The only tryptophan in the target, an ASCH domain-containing protein from Rhodobacterales, sits in a helix beside a lysine, at a site that also takes in strands and loops. The binder modelled against this site is a 121-residue nanobody. All structures and effects described here come from prediction rather than experiment and may not reflect real binding.

Target sequence: MTNRHKMTFVNPTFHPGLNITVRHGDKWARLARIGDLIEIDGPEGVISAPVAGLLHCAEIADIPDGIMALEHDTDARNHTGLRRILDDIYGPTDSGLREVTVVFLTIE

Starting nanobody: DVQLQESGGGSVQAGGSLTLSCTASGLIYIIEAMGWYRQAPGKERELIATISSGGITGYKDSVQGRFIITRDNTGDNTKSTVTLQMNRLKPEDTAVYYCNTQLKFSDLQTWGQGTRVTVSS

Folding the sequences together gives this model.
Amino acid sequence: MTNRHKMTFVNPTFHPGLNITVRHGDKWARLARIGDLIEIDGPEGVISAPVAGLLHCAEIADIPDGIMALEHDTDARNHTGLRRILDDIYGPTDSGLREVTVVFLTIE
Amino acid sequence: DVQLQESGGGSVQAGGSLTLSCTASGLIYIIEAMGWYRQAPGKERELIATISSGGITGYKDSVQGRFIITRDNTGDNTKSTVTLQMNRLKPEDTAVYYCNTQLKFSDLQTWGQGTRVTVSS
């Protein structure tokens, strides 16, 4: 029932409690379910963090401002910054819409 | 659009030291973290040291206190160089060492070509 997923993510700055990470596309929305475990390489070994939620958006602008504020990277705490980073990684989209999935993780 | 160039490595007697270097070039601001993995023969690749864009470091227990990771981003938004100082090397440190970058908000990674380190007893 509970699945384990490897997320390619090395982030020693996770904080206790609720964290978010945003990913391009719908992959994580299709693969993960609430209660699944995300396994992340960390400096002291693999970290297992439960999925506390998933928010799939057809467009970055659809992410509520309150959820954006959970992002610890100040360059991506707003929709414009997040779009710039994702466009630089994946290239701009033909439609002008950037499909994303917000993954909510609980860290002890 | 991040490319990695590794240097360093080689053979050394147990107890010796080596320094590995990895330079990332391109869009540096999209990098979340850089680090070093290693893979010994017959084993899976393992993360041994990492440094975040904010300068936070982490080490696997087996290298803690012996390996030191540092980063230099000063004055150049197009390059970031990470150095792994490996001290008091042991034969069990023999492996191919890979530089790695993790991009912000992405499953994408960039890997270096691999650098062989051999430690003789």

Residues are numbered sequentially along each chain, not by an antibody scheme. At the outset, the binder's Asp107, in CDR3, hydrogen-bonds to that tryptophan, Trp28, and forms salt bridges with the target's Arg23 and Lys27. CDR1 lies against the helix carrying the target's Ile85 and Asp88, and CDR2 against its loop from Val10 to Thr13. Each variant makes swaps in the best binder so far, the incumbent.

## Variant 1: F105W and S106Y

The predicted effect of F105W and S106Y, both in CDR3, is strongly detrimental. In the incumbent, Phe105 nestles among the target's Val22, Glu71, Ala76, Leu82 and Ile85, while Ser106 hydrogen-bonds to the target's Tyr90. The variant has no dependable modelled pose. Two larger side chains may crowd this region, but neither can be blamed alone.

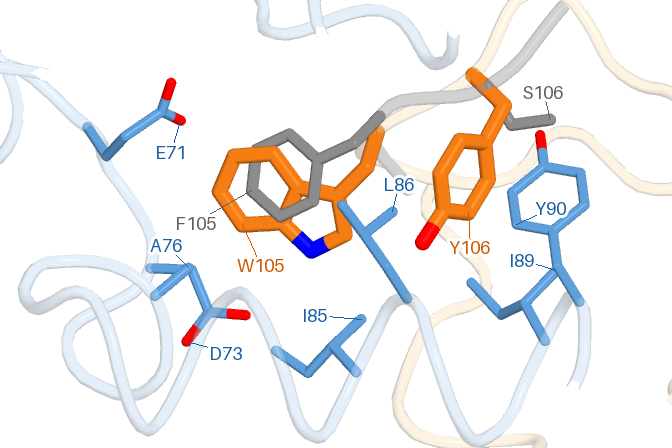
F105W and S106Y near the target's Ala76, Ile85 and Tyr90, with old side chains gray, new ones orange and target residues blue. These views use one predicted model apiece and draw its polar contacts as dashes; only those that persist from model to model count as bonds in the text.

## Variant 2: K104M, F105K and L108W

The CDR3 combination K104M, F105K and L108W is likely a major setback. It removes Lys104's salt bridge with the target's Asp73, puts a charge where Phe105 occupied a largely nonpolar pocket, and enlarges the leucine resting on the target's Tyr90. Any of these could be costly, and no reliable placement emerges to distinguish them.

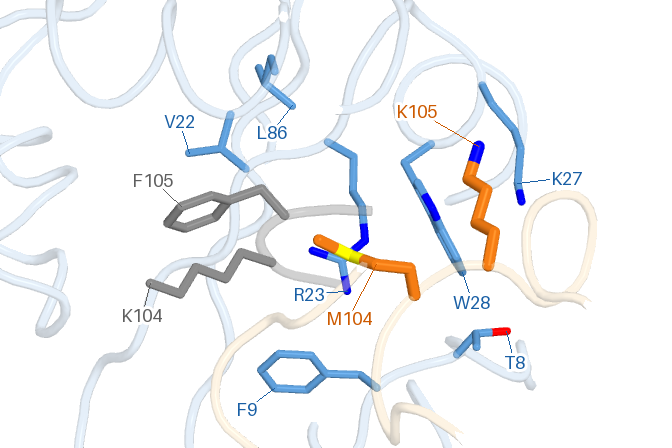
F105K and K104M laid onto the incumbent's pose, with the target's Val22, Arg23, Trp28 and Leu86.

## Variant 3: K104R and L108D

The variant with K104R and L108D shows sharply reduced predicted binding. The binder's Arg104 keeps the salt bridge to the target's Asp73 and adds one to Asp75. Its Asp108 hydrogen-bonds to the target's Tyr90, where leucine had packed, and the framework's Tyr37 loses its hydrogen bond to the target's Asp41. The new polar contacts may not repay the lost nonpolar cover on Tyr90.

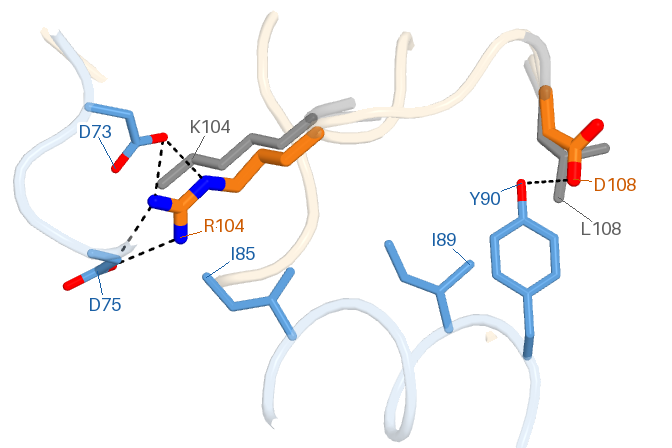
K104R and L108D with the target's Asp73, Asp75 and Tyr90.

## Variant 4: I56T, Y59L and L103Y

The computed effect of I56T, Y59L and L103Y is favorable. In CDR2, Thr56 gives up isoleucine's packing on the target's Pro12 and Thr13, and Leu59, like the tyrosine before it, only grazes the target. In CDR3, Tyr103 rests on the target's Ile89 as leucine did.

The binder's Phe105 gains a backbone hydrogen bond with the target's His24, which suggests a better-seated CDR3, though no single swap can take the credit. All three carry forward.

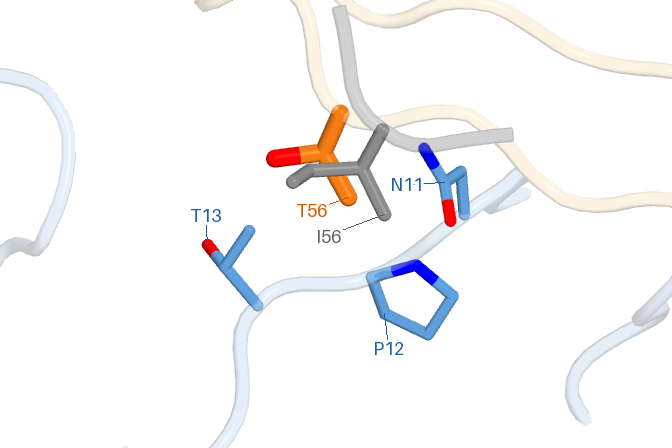
I56T beside the target's Asn11, Pro12 and Thr13.

## Variant 5: A33L, F105L and L108P

Together, A33L, F105L and L108P are likely a severe setback. Ala33, in CDR1, only brushes the target's Val10, while the binder's Phe105 and Leu108 make substantial nonpolar contacts. The model cannot place the variant with confidence. Leucine may underfill the phenylalanine's pocket, and proline, which restricts the backbone, may distort CDR3.

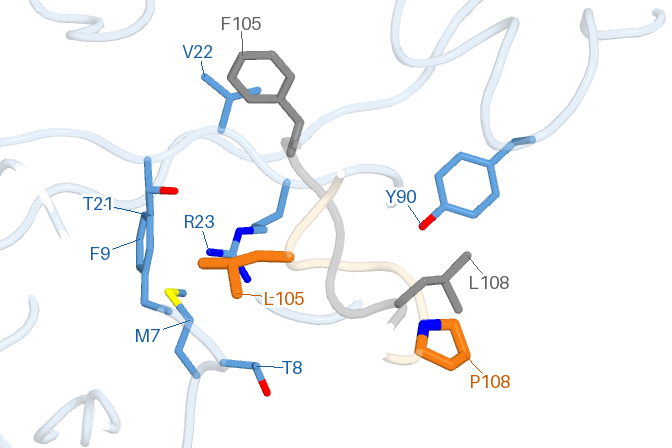
F105L and L108P laid onto the incumbent's pose, near the target's Val22, Arg23 and Tyr90.

## Variant 6: T50R, T56K and L59F

The CDR2 variant with T50R, T56K and L59F shows reduced binding in the model. Arg50 packs on the target's Val10 as threonine did, Lys56 reaches the target's Pro12, and Phe59 forms a backbone hydrogen bond with the target's Pro43. These contacts do not explain the decline, although neither new positive charge finds a salt bridge.

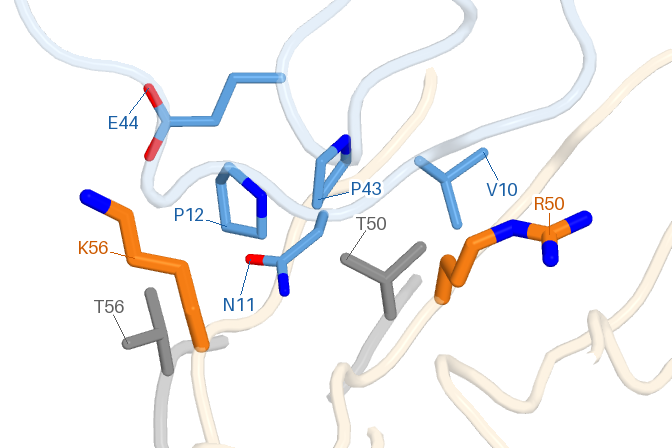
T50R and T56K with the target's Val10, Asn11, Pro12 and Pro43.

## Variant 7: Y29M and F105M

The modelled effect of Y29M and F105M is highly detrimental. In CDR1, Tyr29 packs on the target's Ile85 and Asp88 and hydrogen-bonds to the latter, whereas methionine makes no stable contact. The binder's Met105 stays in the pocket but loses the target's Leu82 and Leu86, along with the backbone bond to His24. Flexible chains appear to be poor substitutes for this pair of rings.

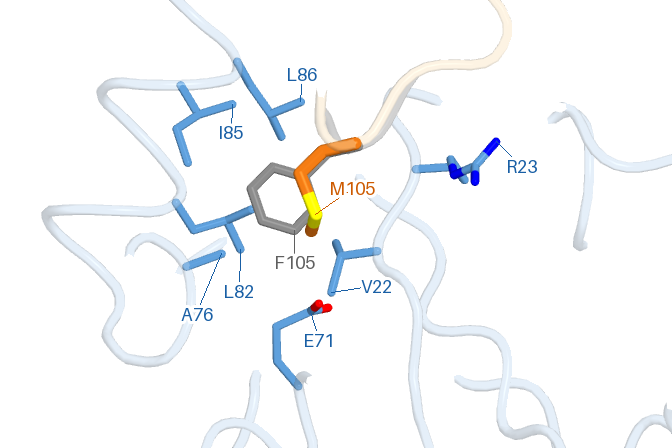
F105M among the target's Val22, Ala76, Leu82, Ile85 and Leu86.

## Variant 8: T56I and L108P

Pairing T56I with L108P is likely a large step backward, and the resulting pose is too uncertain to read. The binder's Thr56 has no steady contact to lose, and isoleucine was compatible with a pose in the starting design. Suspicion therefore falls on the proline, which replaces the leucine covering the target's Tyr90.

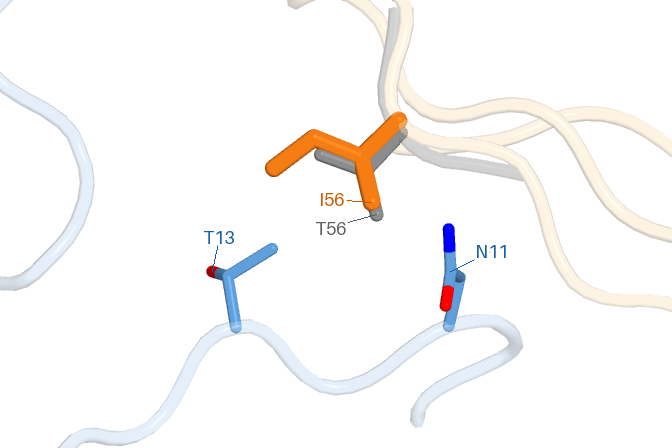
T56I near the target's Asn11 and Thr13.

## Variant 9: A33G and G58K

The variant with A33G and G58K shows improved predicted binding. The binder's Gly33 remains at the fringe of the target's Val10. In CDR2, where Gly58 hardly met the target, Lys58 lies along the target's Pro43 and Glu44 and hydrogen-bonds to the backbone of Pro12.

The binder's Thr50 and Ser52 also engage the target's Asn11. A long side chain with a polar tip plausibly helps by spanning two target loops, though the glycine may contribute. Both swaps join the incumbent.

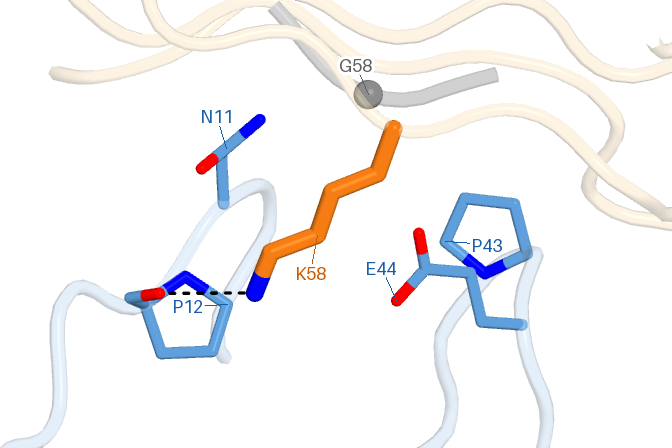
G58K with the target's Asn11, Pro12, Pro43 and Glu44.

## Variant 10: N100T and S106F

The expected effect of N100T and S106F, both in CDR3, is strongly detrimental. Asn100 makes only glancing contact with the target's Val10, but Ser106 both packs on and hydrogen-bonds to the target's Tyr90. As when tyrosine occupied position 106, no credible pose results, hinting that a ring does not fit there.

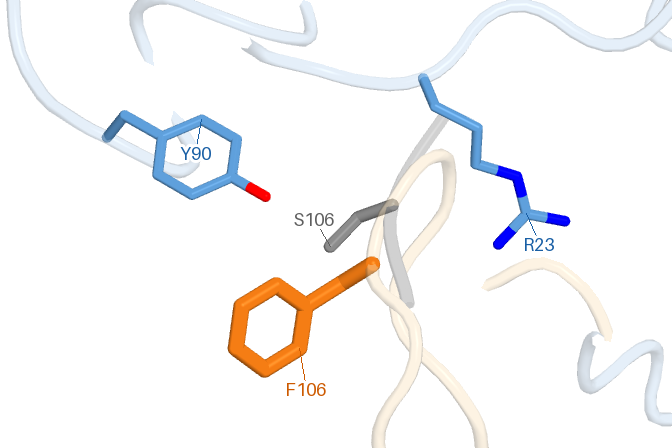
S106F beside the target's Arg23 and Tyr90.

## Variant 11: Y29I and F105W

Y29I with F105W is likely a substantial setback. The binder's Ile29 cannot make tyrosine's hydrogen bond to the target's Asp88 and scarcely reaches Ile85. Its Trp105 keeps the backbone bond to the target's His24 but trades Glu71 and Leu86 for Asp73 and Asp75. The larger ring seems to shift toward the pocket's acidic edge, although the CDR1 loss could matter as much.

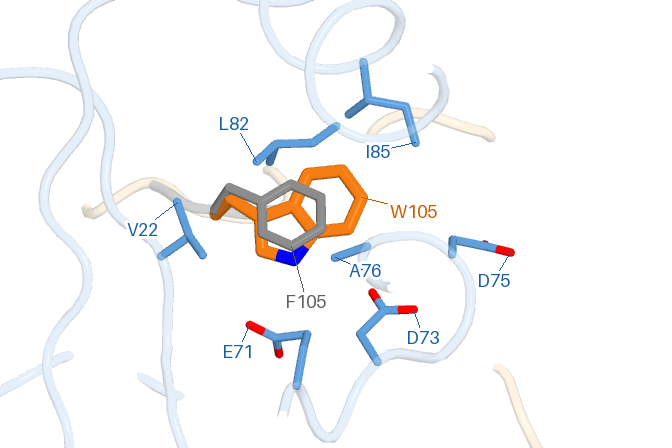
F105W among the target's Val22, Asp73, Asp75, Leu82 and Ile85.

## Variant 12: L59I, F105L and S106D

The variant with L59I, F105L and S106D shows weaker computed binding. The binder's Ile59 stays peripheral. Its Leu105 retains the pocket's valine, leucines and isoleucine but loses the target's Glu71 and Ala76, while its Asp106 hydrogen-bonds to the target's Tyr90 without packing on it. Thinner packing at both CDR3 positions is a reasonable explanation.

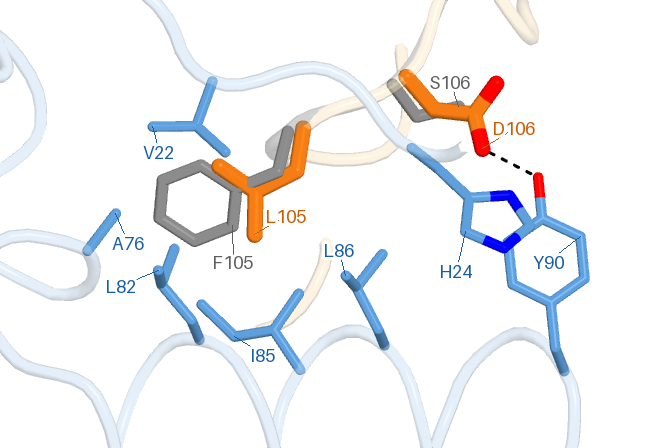
F105L and S106D with the target's Val22, Ala76, Leu86 and Tyr90.

## Variant 13: K58N, L59Y and F105H

The predicted effect of K58N, L59Y and F105H is very unfavorable. The binder's Asn58 hydrogen-bonds to the target's Asn11 but loses Pro12 and Glu44, and its Tyr59 remains marginal. Its His105 bonds to the target's Asp73 while giving up Val22, Leu86 and the backbone link to His24. A polar ring probably suits this oily pocket poorly, compounding the losses in CDR2.

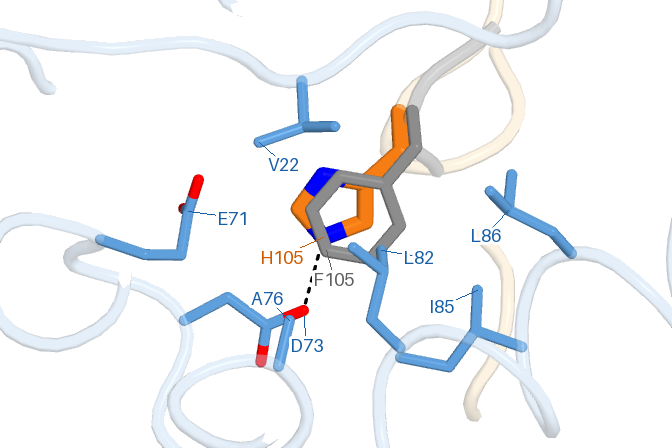
F105H with the target's Val22, Asp73, Leu82 and Leu86.

## Variant 14: N100Q and S106T

N100Q with S106T is likely an improvement. The binder's Gln100, like asparagine, only skims the target's Val10. Its Thr106 keeps the packing on the target's Tyr90 and exchanges the hydrogen bond to that residue for a backbone one with Arg23. Threonine's extra methyl group may give a snugger fit, but contacts also shift in CDR1 and CDR2, so the cause is uncertain. Both swaps are kept.

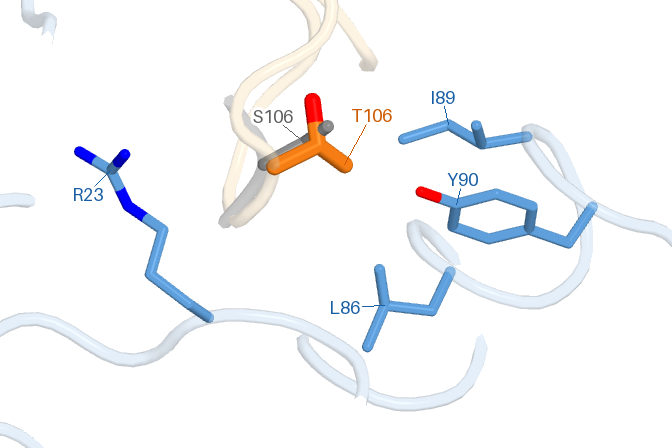
S106T among the target's Arg23, Leu86, Ile89 and Tyr90.

## Variant 15: K58N and L59Y

The variant with K58N and L59Y shows reduced predicted binding. The binder's Asn58 holds only the target's Pro43, losing lysine's contacts with Asn11, Pro12 and Glu44, and its Thr50 loses contacts too. Since position 59 hardly engages the target either way, shortening the lysine is the likelier cause.

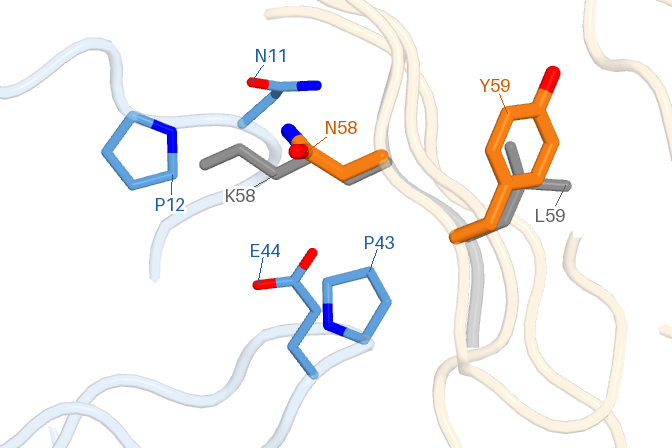
K58N and L59Y near the target's Asn11, Pro12, Pro43 and Glu44.

## Variant 16: I30L, T56L and K58G

The modelled effect of I30L, T56L and K58G is detrimental. In CDR1, Leu30 keeps isoleucine's packing on the target's Ile85 and Ile89 and adds Asp88. In CDR2, Leu56 preserves the incumbent's backbone hydrogen bond to the target's Asn11, but Gly58 leaves the target almost untouched and Thr50 again loses contacts. The missing lysine seems the main liability.

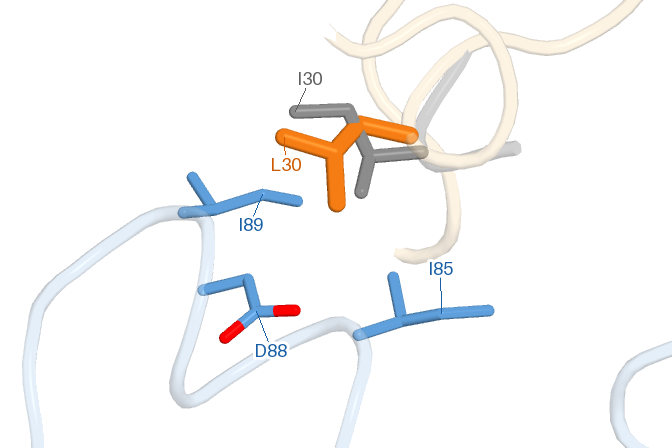
I30L against the target's Ile85, Asp88 and Ile89.

## What the target asks of a binder

The best design overall is variant 14, which carries A33G, I56T, G58K, Y59L, N100Q, L103Y and S106T. Its modelled interface is confident, and it is predicted to bind far better than the starting nanobody.

Final sequence: DVQLQESGGGSVQAGGSLTLSCTASGLIYIIEGMGWYRQAPGKERELIATISSGGTTKLKDSVQGRFIITRDNTGDNTKSTVTLQMNRLKPEDTAVYYCQTQYKFTDLQTWGQGTRVTVSS

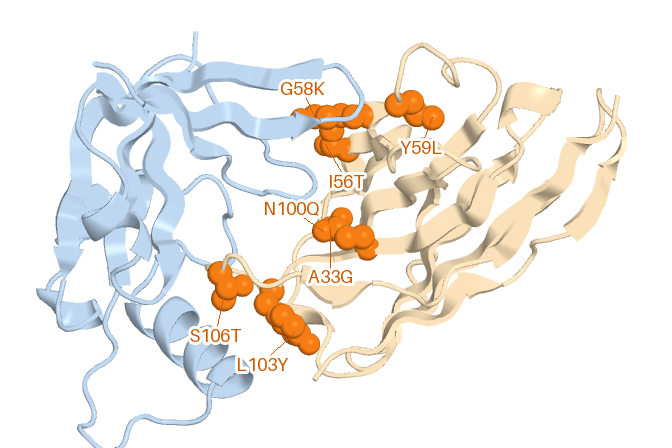
The final complex, with the target pale blue, the binder pale orange and side chains that differ from the start as orange spheres.

The predictions favor a CDR3 built around Phe105, whose nonpolar ring fills the pocket lined by the target's Val22, Leu82, Ile85 and Leu86. Every variant replacing it fares worse, though always in company with other swaps. Beside it, they favor a small threonine at 106 and a leucine at 108, both against the target's Tyr90. The binder's Lys104 complements the target's Asp73 and Asp75, and its Asp107, never varied, meets Arg23, Lys27 and Trp28.

Outside CDR3, the predictions favor a tyrosine at binder position 29, bonded to the target's Asp88, and a long lysine at 58 spanning the target's Pro12 and Pro43 loops, with the binder's Thr50 holding Asn11 alongside. They discourage rings at binder position 106, proline or aspartate at 108, short residues at 58, and exchanging nonpolar packing in CDR3 for extra polar contacts.